# Designing a minibinder against an archaeal ferredoxin

The surface this binder covers is made of short helices and cysteine-rich loops, with exposed leucine, isoleucine and proline side chains bordered by charged ones. It belongs to a 4Fe-4S ferredoxin from the TACK group of archaea. The starting design was a helical minibinder of 94 residues.

Target sequence: MIASGKALLTQRIKVSRGEIHIIDERCKQCRLCIELCPKEVLQESEKVNEKGYHLPEVIEKPEEGKICVACGICEIACPEYAIWVKEKKKNHQNGEINGKSSSNR

Starting binder: GSLMARVERMSPAEAFRAIAELIARYAEREEDPETRRDMRIRAKIFMAGYFYETGRTEVARRRYRRALRAMRPPPEADRLGRAAYRMHRYFRRQ

The predicted pose of the binder on its target:
């Protein structure tokens, strides 16, 4: 992801997990996110939004190394702002930075 | 996407250029002119990454800022677009 100013790609793919979020009504089925995902965790689905566009879906296959690593390429590339990625911390049980920031998840 | 499946084996510069070129090819086939324009802007953002990784950091920064100024912002009034709007602002901070 270019967001760091030093480009996420210069670190190759970070060793982290990402959570992909899709805003259905914005997608226009351009397929860029599918074609650009270096971990191949996105594919076209049968699900269709209100305008008749097929949405991408997340399909991970950890045994093949096909897991989202929060590289951000899909969110930067999407011309419609329909897809974004949330980086997940390895402290998944707590989900907290200081132990009390968000216990209601 | 077999090209993008190999991006992990590319140098960072090669990866940025490959991504930019793929987006540009999709833009050439895009029928909607606004979407085509927005795709071309994304290609320029990745091309700025290419300039950065090849040592032309001043060129990269100027092109990145020019591309960001040209980007259509996400809809601000759309509650469903607030997360995408934050990502747009995030890019502007870089």

All structures and binding effects described here were computed, not measured. In each trial, a script made a pair of replacements in the parent, the best binder so far, and the result was compared with that parent.

## Trial 1: Phe46Gln and Glu53Gln

In the binder's third helix, Phe46 rested on target Ile73, Ile76 and Ala77, while Glu53 had no steady contact. With both changed to glutamine, predicted affinity decreased sharply, and the parent stayed. No reliable pose emerged. A polar amide is probably a poor match for that hydrophobic patch, though the replacements were not tested separately.

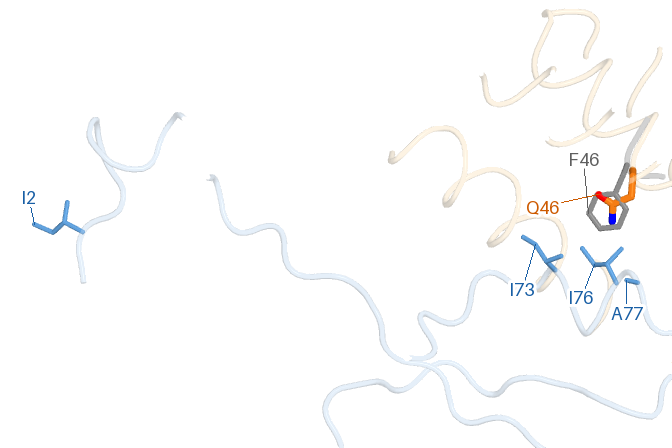
Phe46Gln near target Ile73, Ile76 and Ala77, with the old side chain gray, the new one orange and target residues blue. Throughout, dashed lines are the polar contacts of just the one model drawn; only those that persist from model to model count as bonds in the text.

## Trial 2: Glu8Asp and Ile19Lys

Glu8, in the first helix, formed a salt bridge with target Lys39, and Ile19, in the second, touched target Leu36 and Ile73. The pair brought a large predicted loss and was dropped. The shorter Asp8 lost the bridge. Lys19 kept the isoleucine's partners, but a charge among hydrophobic groups was probably costly.

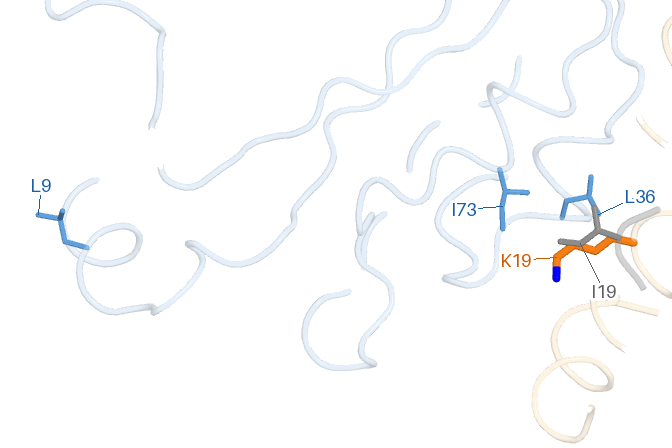
Ile19Lys beside target Leu36 and Ile73.

## Trial 3: Ala83Ser and Phe91Tyr

Neither Ala83 nor Phe91, both in the fifth helix, had a steady contact. The modelled interface deteriorated badly, so neither replacement was kept. Ser83 hydrogen-bonded to target Glu75 and Tyr91 reached target Ile73, but the pose shifted and binder Arg72 lost its bonds to target Pro79 and Glu80. These contacts do not clearly explain so large a loss.

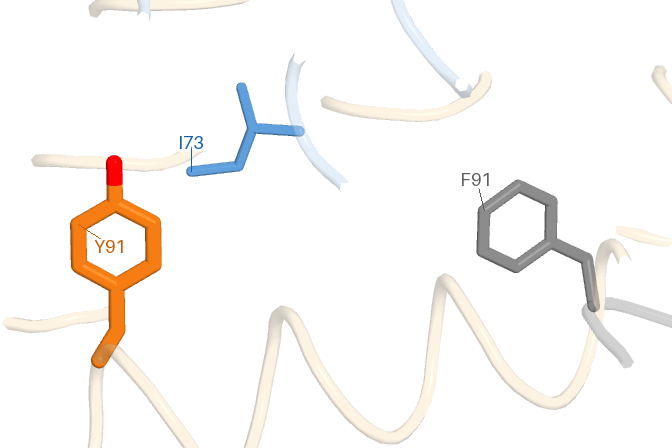
Phe91Tyr near target Ile73, with the old binder laid onto the new pose.

## Trial 4: Arg42Phe and Ile45Met

From the third helix, Arg42 hydrogen-bonded to the backbone of target Ile76 and Cys78, while Ile45 only grazed that Ile76. This variant was expected to be a much weaker binder and was discarded. In a shifted pose, Met45 met target Ile76 and Phe42 lay against target Ala77, Cys78 and Pro79. A phenyl ring cannot donate the arginine's hydrogen bonds, which may have outweighed the added packing.

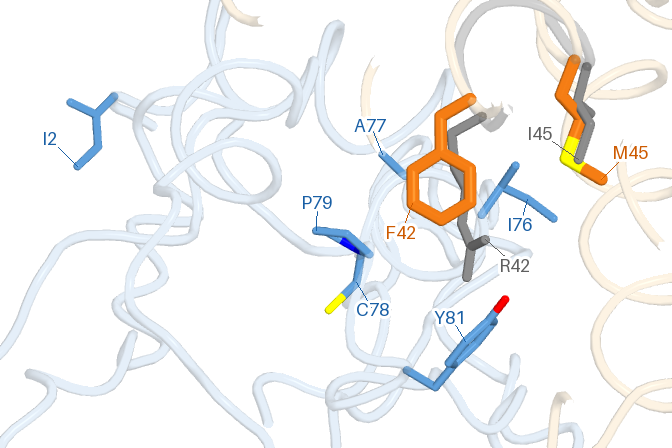
Arg42Phe and Ile45Met beside target Ile76, Ala77, Cys78 and Pro79.

## Trial 5: Ile23Arg and Phe46Ile

Ile23, in the second helix, sat against target Leu32 and Leu36, and Phe46 covered target Ile73, Ile76 and Ala77. Predicted affinity fell steeply, leaving the parent in place. The variant had no dependable pose. Putting a charge against leucines and shrinking the aromatic side chain could each have undermined the hydrophobic core.

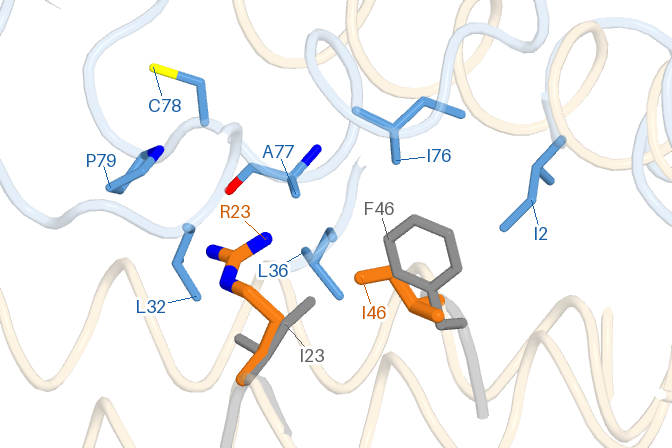
Ile23Arg and Phe46Ile near target Leu32, Leu36, Ile76 and Ala77, with the variant laid onto the earlier pose.

## Trial 6: Ile45Tyr and Ala77Ile

Ile45 only brushed target Ile76, and Ala77, in the loop before the fifth helix, had no steady partner. The modelled interface improved, and this variant became the parent. Tyr45 packed against target Ile76 and Ile77 against target Tyr81. The pose shifted, drawing binder Arg42, Pro73 and Leu80 onto that tyrosine while binder Arg72 lost its polar bonds. Broader hydrophobic coverage probably more than compensated.

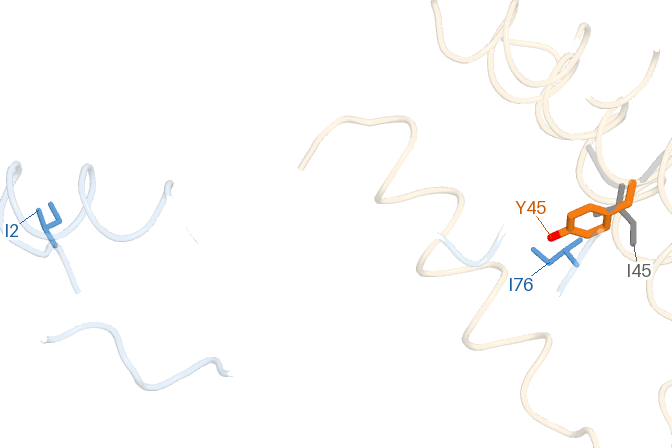
Ile45Tyr beside target Ile76.

## Trial 7: Met4Ile and Phe46Tyr

Met4, in the first helix, lay across target Leu36, Cys37 and Pro38, and Phe46 still held its hydrophobic patch. A large predicted loss ruled the pair out. Ile4 touched target Glu35 and Leu36 instead, and Tyr46 traded packing on target Ile73 for a hydrogen bond to its backbone. That bond may not have repaid the cost of burying a hydroxyl, though Ile4 could share the blame.

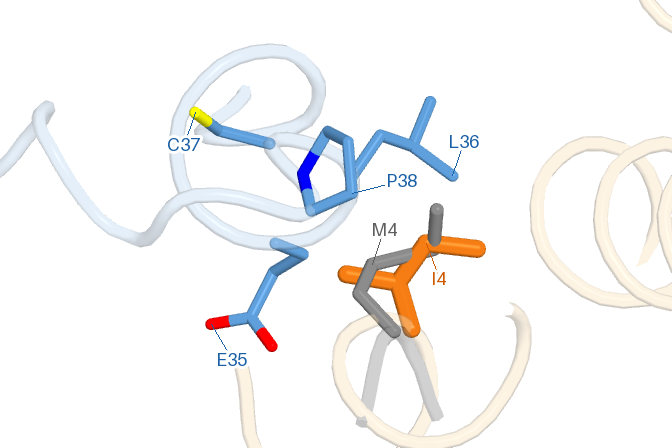
Met4Ile near target Glu35, Leu36, Cys37 and Pro38.

## Trial 8: Tyr26Leu and Arg86Phe

Tyr26, in the second helix, touched target Leu32. Arg86, in the fifth, bonded to the backbone of target Ala70 and formed a salt bridge with target Glu75. Predicted affinity decreased, and the parent was retained. Leu26 contacted target Leu32 and Glu35, while Phe86 merely leaned on target Glu87. Losing the arginine's polar bonds was a plausible cause, as was the loss of bonds from binder Asp32 and Thr35.

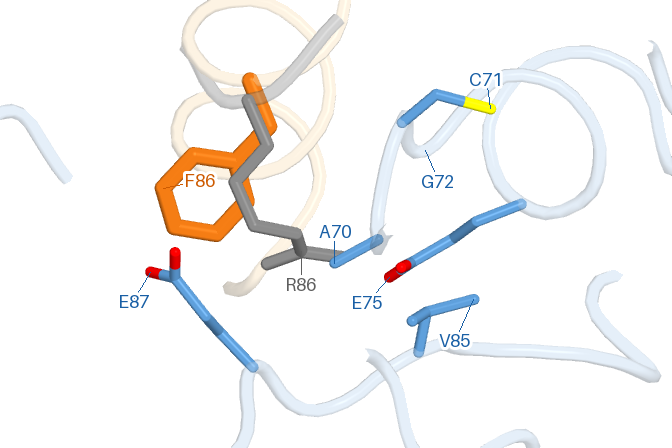
Arg86Phe near target Ala70, Glu75 and Glu87.

## Trial 9: Glu8Leu and Arg79His

In this parent, Glu8 hardly reached target Pro38, and Arg79, in the fifth helix, lay against target Trp84. The result was a predicted gain, and both replacements were carried forward. Leu8 settled on target Pro38, while His79 kept the tryptophan contact and added target Glu75. Leucine suits a nonpolar proline ring and histidine can pack against an aromatic one, so either might have helped.

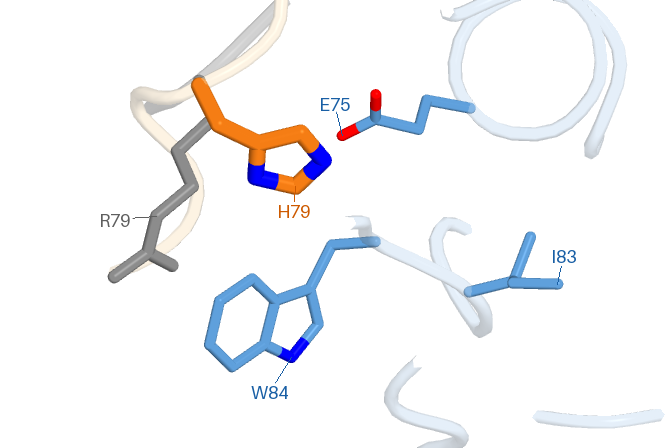
Arg79His beside target Glu75 and Trp84.

## Trial 10: Arg86Met and Met87Val

Arg86 bonded to target Ala70, Glu75 and Glu87. Its neighbor Met87 touched target Ile73 and made a backbone-to-backbone hydrogen bond with target Cys71. The modelled interface deteriorated severely, and the pair was set aside. Val87 preserved both interactions, but Met86 only packed against target Ala70 and Gly72. This suggested that the missing charge and hydrogen bonding at position 86 mattered.

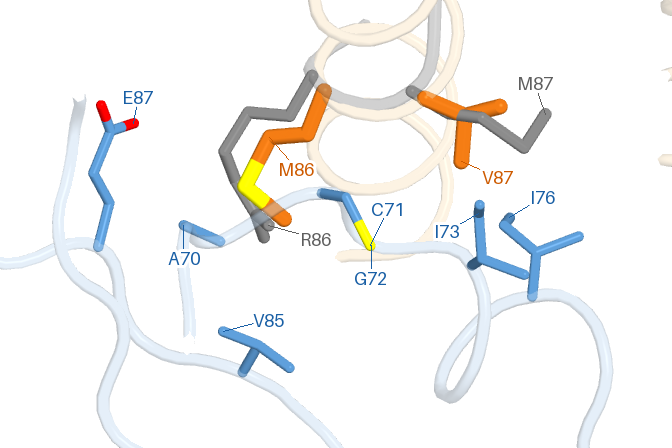
Arg86Met and Met87Val near target Ala70, Cys71, Gly72, Ile73 and Glu87.

## Trial 11: Met39Tyr and Pro73Phe

Met39, in the third helix, fitted among target Cys30, Leu32 and Pro79, and the binder's loop residue Pro73 touched target Tyr81. The variant was expected to bind far more weakly and was not kept. Phe73 still met the tyrosine, but Tyr39 lost target Cys30, and salt bridges to target Arg26 and Lys28 disappeared. A rigid ring may fit this spot less well than flexible methionine.

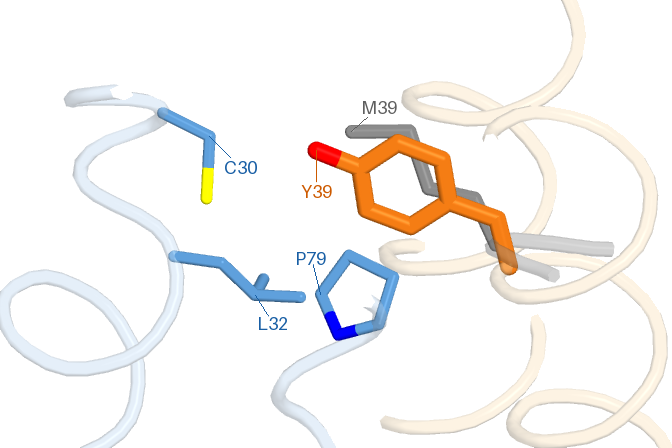
Met39Tyr among target Cys30, Leu32 and Pro79.

## Trial 12: Leu22Phe and Pro73Val

Leu22, in the second helix, contacted target Leu36, and binder Pro73 rested on target Tyr81. Predicted affinity increased, making this the new parent. Phe22 spanned target Glu35 and Leu36, and Val73 kept the tyrosine contact. Binder Tyr26 and Arg42 gained hydrogen bonds to the backbone of target Cys30 and Pro79, respectively, although the bridge to target Lys28 was lost. The pair seemed to seat the binder more snugly.

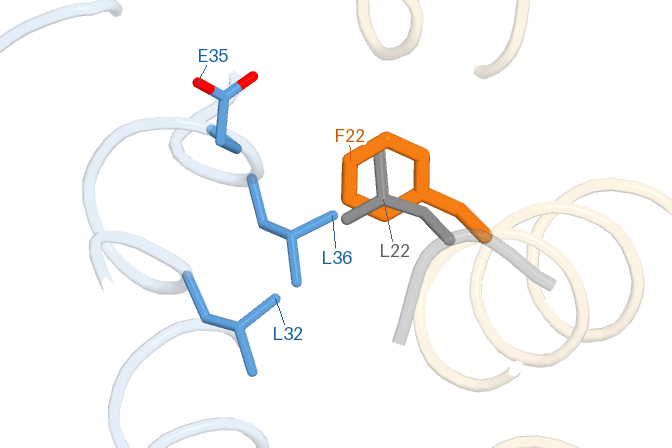
Leu22Phe beside target Leu32, Glu35 and Leu36.

## Trial 13: Met4Ile and Met39Tyr

Met4 now touched target Leu36 and Pro38, while Met39 retained target Cys30, Leu32 and Pro79. The combination gave a predicted loss, so both methionines stayed. Ile4 moved to target Cys37 and Pro38, binder Leu8 lost that proline, and Tyr39 again missed target Cys30. Unbranched, flexible side chains may follow these surfaces better.

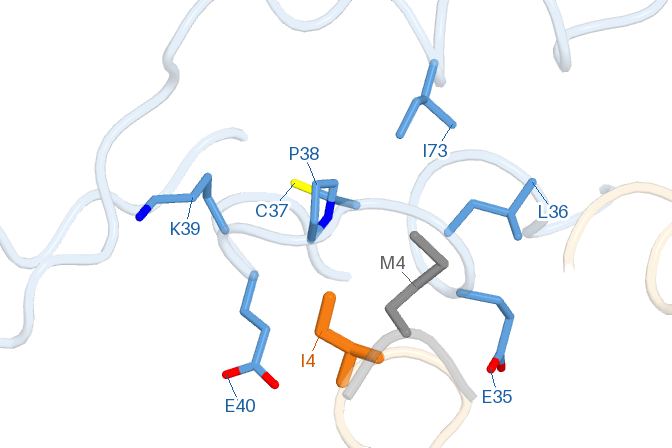
Met4Ile near target Leu36, Cys37 and Pro38.

## Trial 14: Glu76Leu and Met87Lys

The binder's loop residue Glu76 formed a salt bridge with target Arg26. Met87 bonded to target Cys71 and covered target Gly72, Ile73 and Ile76. Predicted affinity dropped heavily, and the parent stood. In a shifted pose, Leu76 had no steady partner and Lys87 only skimmed target Glu75 and Val85. Removing a charge pair while charging a hydrophobic contact probably hurt on both fronts.

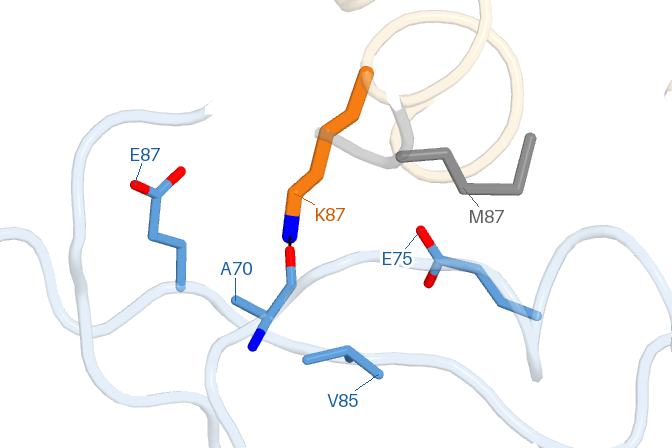
Met87Lys near target Glu75 and Val85, with the old binder laid onto the new pose.

## Trial 15: Ile19Glu and Asp38Leu

Ile19 lay against target Leu36. Asp38, in the third helix, touched target Pro79 but sat near the like charge of target Glu80. The modelled interface deteriorated, and the variant was dropped. Leu38 kept the proline contact without the repulsion, but Glu19 scarcely reached target Leu36. As with lysine earlier, a charge at position 19 was the likelier problem.

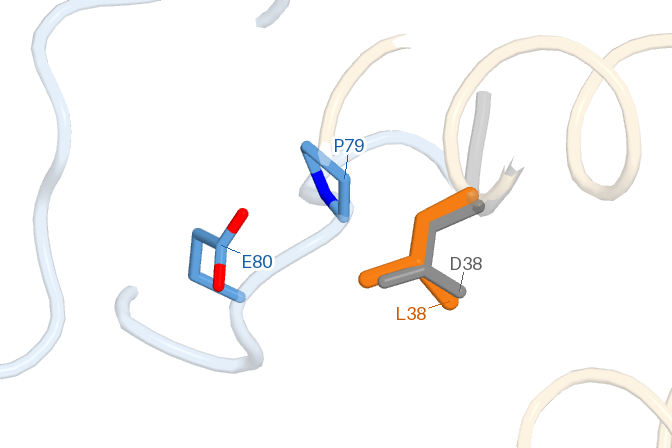
Asp38Leu beside target Pro79 and Glu80.

## Trial 16: Arg86Ser and Met87Gln

Arg86 bonded to target Ala70 and Glu75, and Met87 lay along target Cys71, Gly72, Ile73 and Ile76. The predicted loss was large, and neither replacement survived. Ser86 made only glancing contacts. Gln87 bonded to the backbone of target Gly72 and still touched target Ile73, but lost target Cys71 and Ile76. Serine presumably lacked the reach and charge of arginine, and glutamine the hydrophobicity of methionine.

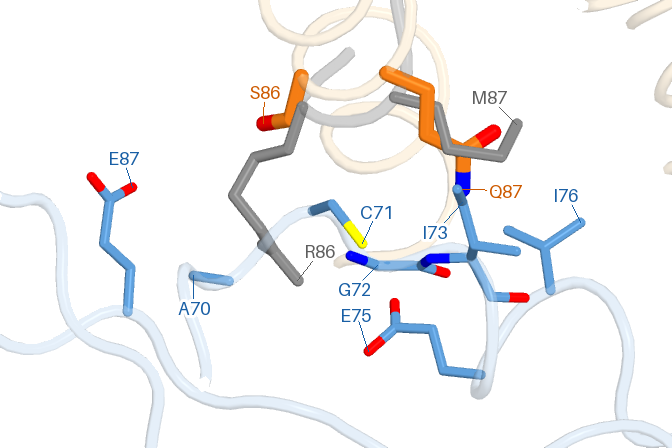
Arg86Ser and Met87Gln near target Ala70, Cys71, Gly72, Ile73 and Glu75.

## Trial 17: Arg42Ala and Tyr90Ala

Arg42 hydrogen-bonded to target Tyr81 and to the backbone of target Ile76, Cys78 and Pro79. Tyr90, in the fifth helix, covered target Pro38, Val69, Cys71 and Ile73. The double alanine variant was expected to be a far weaker binder and was discarded. Ala42 touched only target Ala77, and Ala90 had no steady contact. Methyl groups were probably too small to replace either the bonding or the packing.

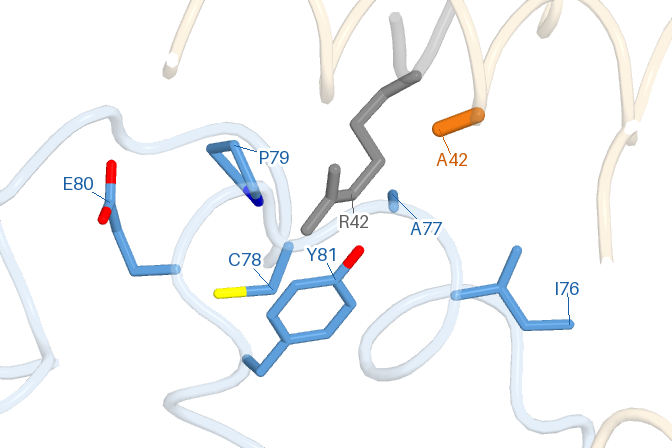
Arg42Ala near target Ile76, Ala77, Cys78, Pro79 and Tyr81.

## Trial 18: Met87Leu and Tyr90Lys

Met87 and Tyr90 both packed around target Ile73, with the methionine's backbone bonded to target Cys71. Predicted affinity decreased, so the parent remained. The pose shifted, and Leu87 touched target Cys71 and Ile73 without the backbone bond. Lys90 bonded to the backbone of target Val69 but lost target Pro38 and Ile73. That bond probably could not replace a broad aromatic face.

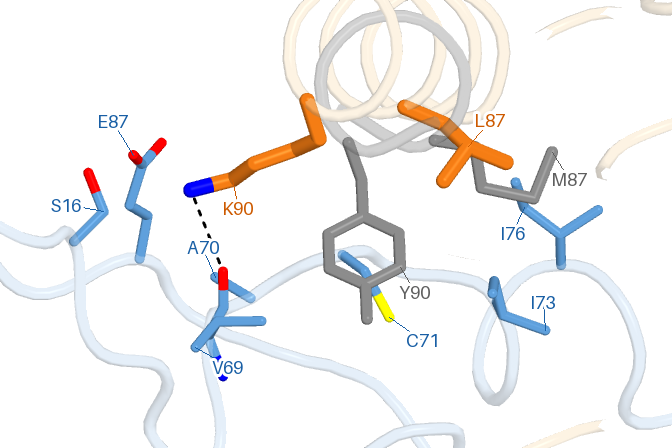
Met87Leu and Tyr90Lys near target Val69, Cys71, Ile73 and Ile76.

## The final design

The best design came from trial 12 and carried Glu8Leu, Leu22Phe, Ile45Tyr, Pro73Val, Ala77Ile and Arg79His. It was expected to be a much stronger binder than the start, and its interface was modelled with confidence.

Final binder: GSLMARVLRMSPAEAFRAIAEFIARYAEREEDPETRRDMRIRAKYFMAGYFYETGRTEVARRRYRRALRAMRVPPEIDHLGRAAYRMHRYFRRQ

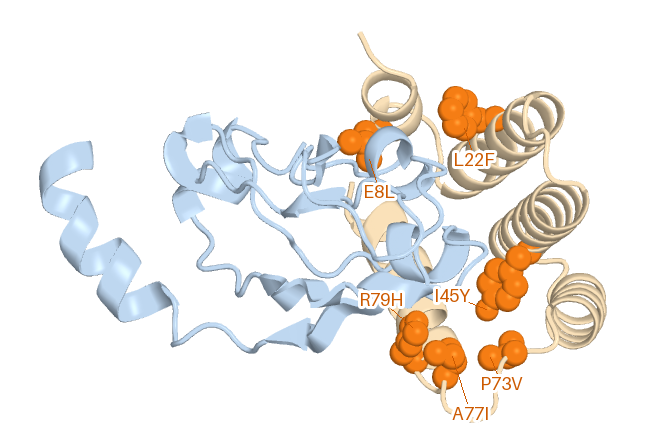
The final complex, with the target pale blue, the binder pale orange and side chains that differ from the start as orange spheres.

## What this target wants

Because replacements came in pairs, preferences at single positions are inferences. The predictions favor a continuous hydrophobic face. On the binder, Met4, Leu8, Ile19, Phe22 and Ile23 covered target Leu32, Leu36 and Pro38, while flexible Met39 reached target Cys30 and Pro79. Binder Tyr45, Phe46, Met87 and Tyr90 covered the patch around target Ile73 and Ile76, and the aliphatic Val73 and Ile77 flanked target Tyr81.

They also favor arginine at two binder positions: 42, to hydrogen-bond with the backbone of target Ile76, Cys78 and Pro79, and 86, to engage target Ala70 and Glu75. An acidic residue at binder position 76, facing target Arg26, looked worth keeping.

The predictions argue against replacing either arginine or binder Phe46, placing charges at binder positions 19, 23, 87 or 90, and swapping the methionines at 4 and 39 for branched or aromatic residues. Every predicted gain included a larger hydrophobic contact at a lightly used position, with the central residues left intact.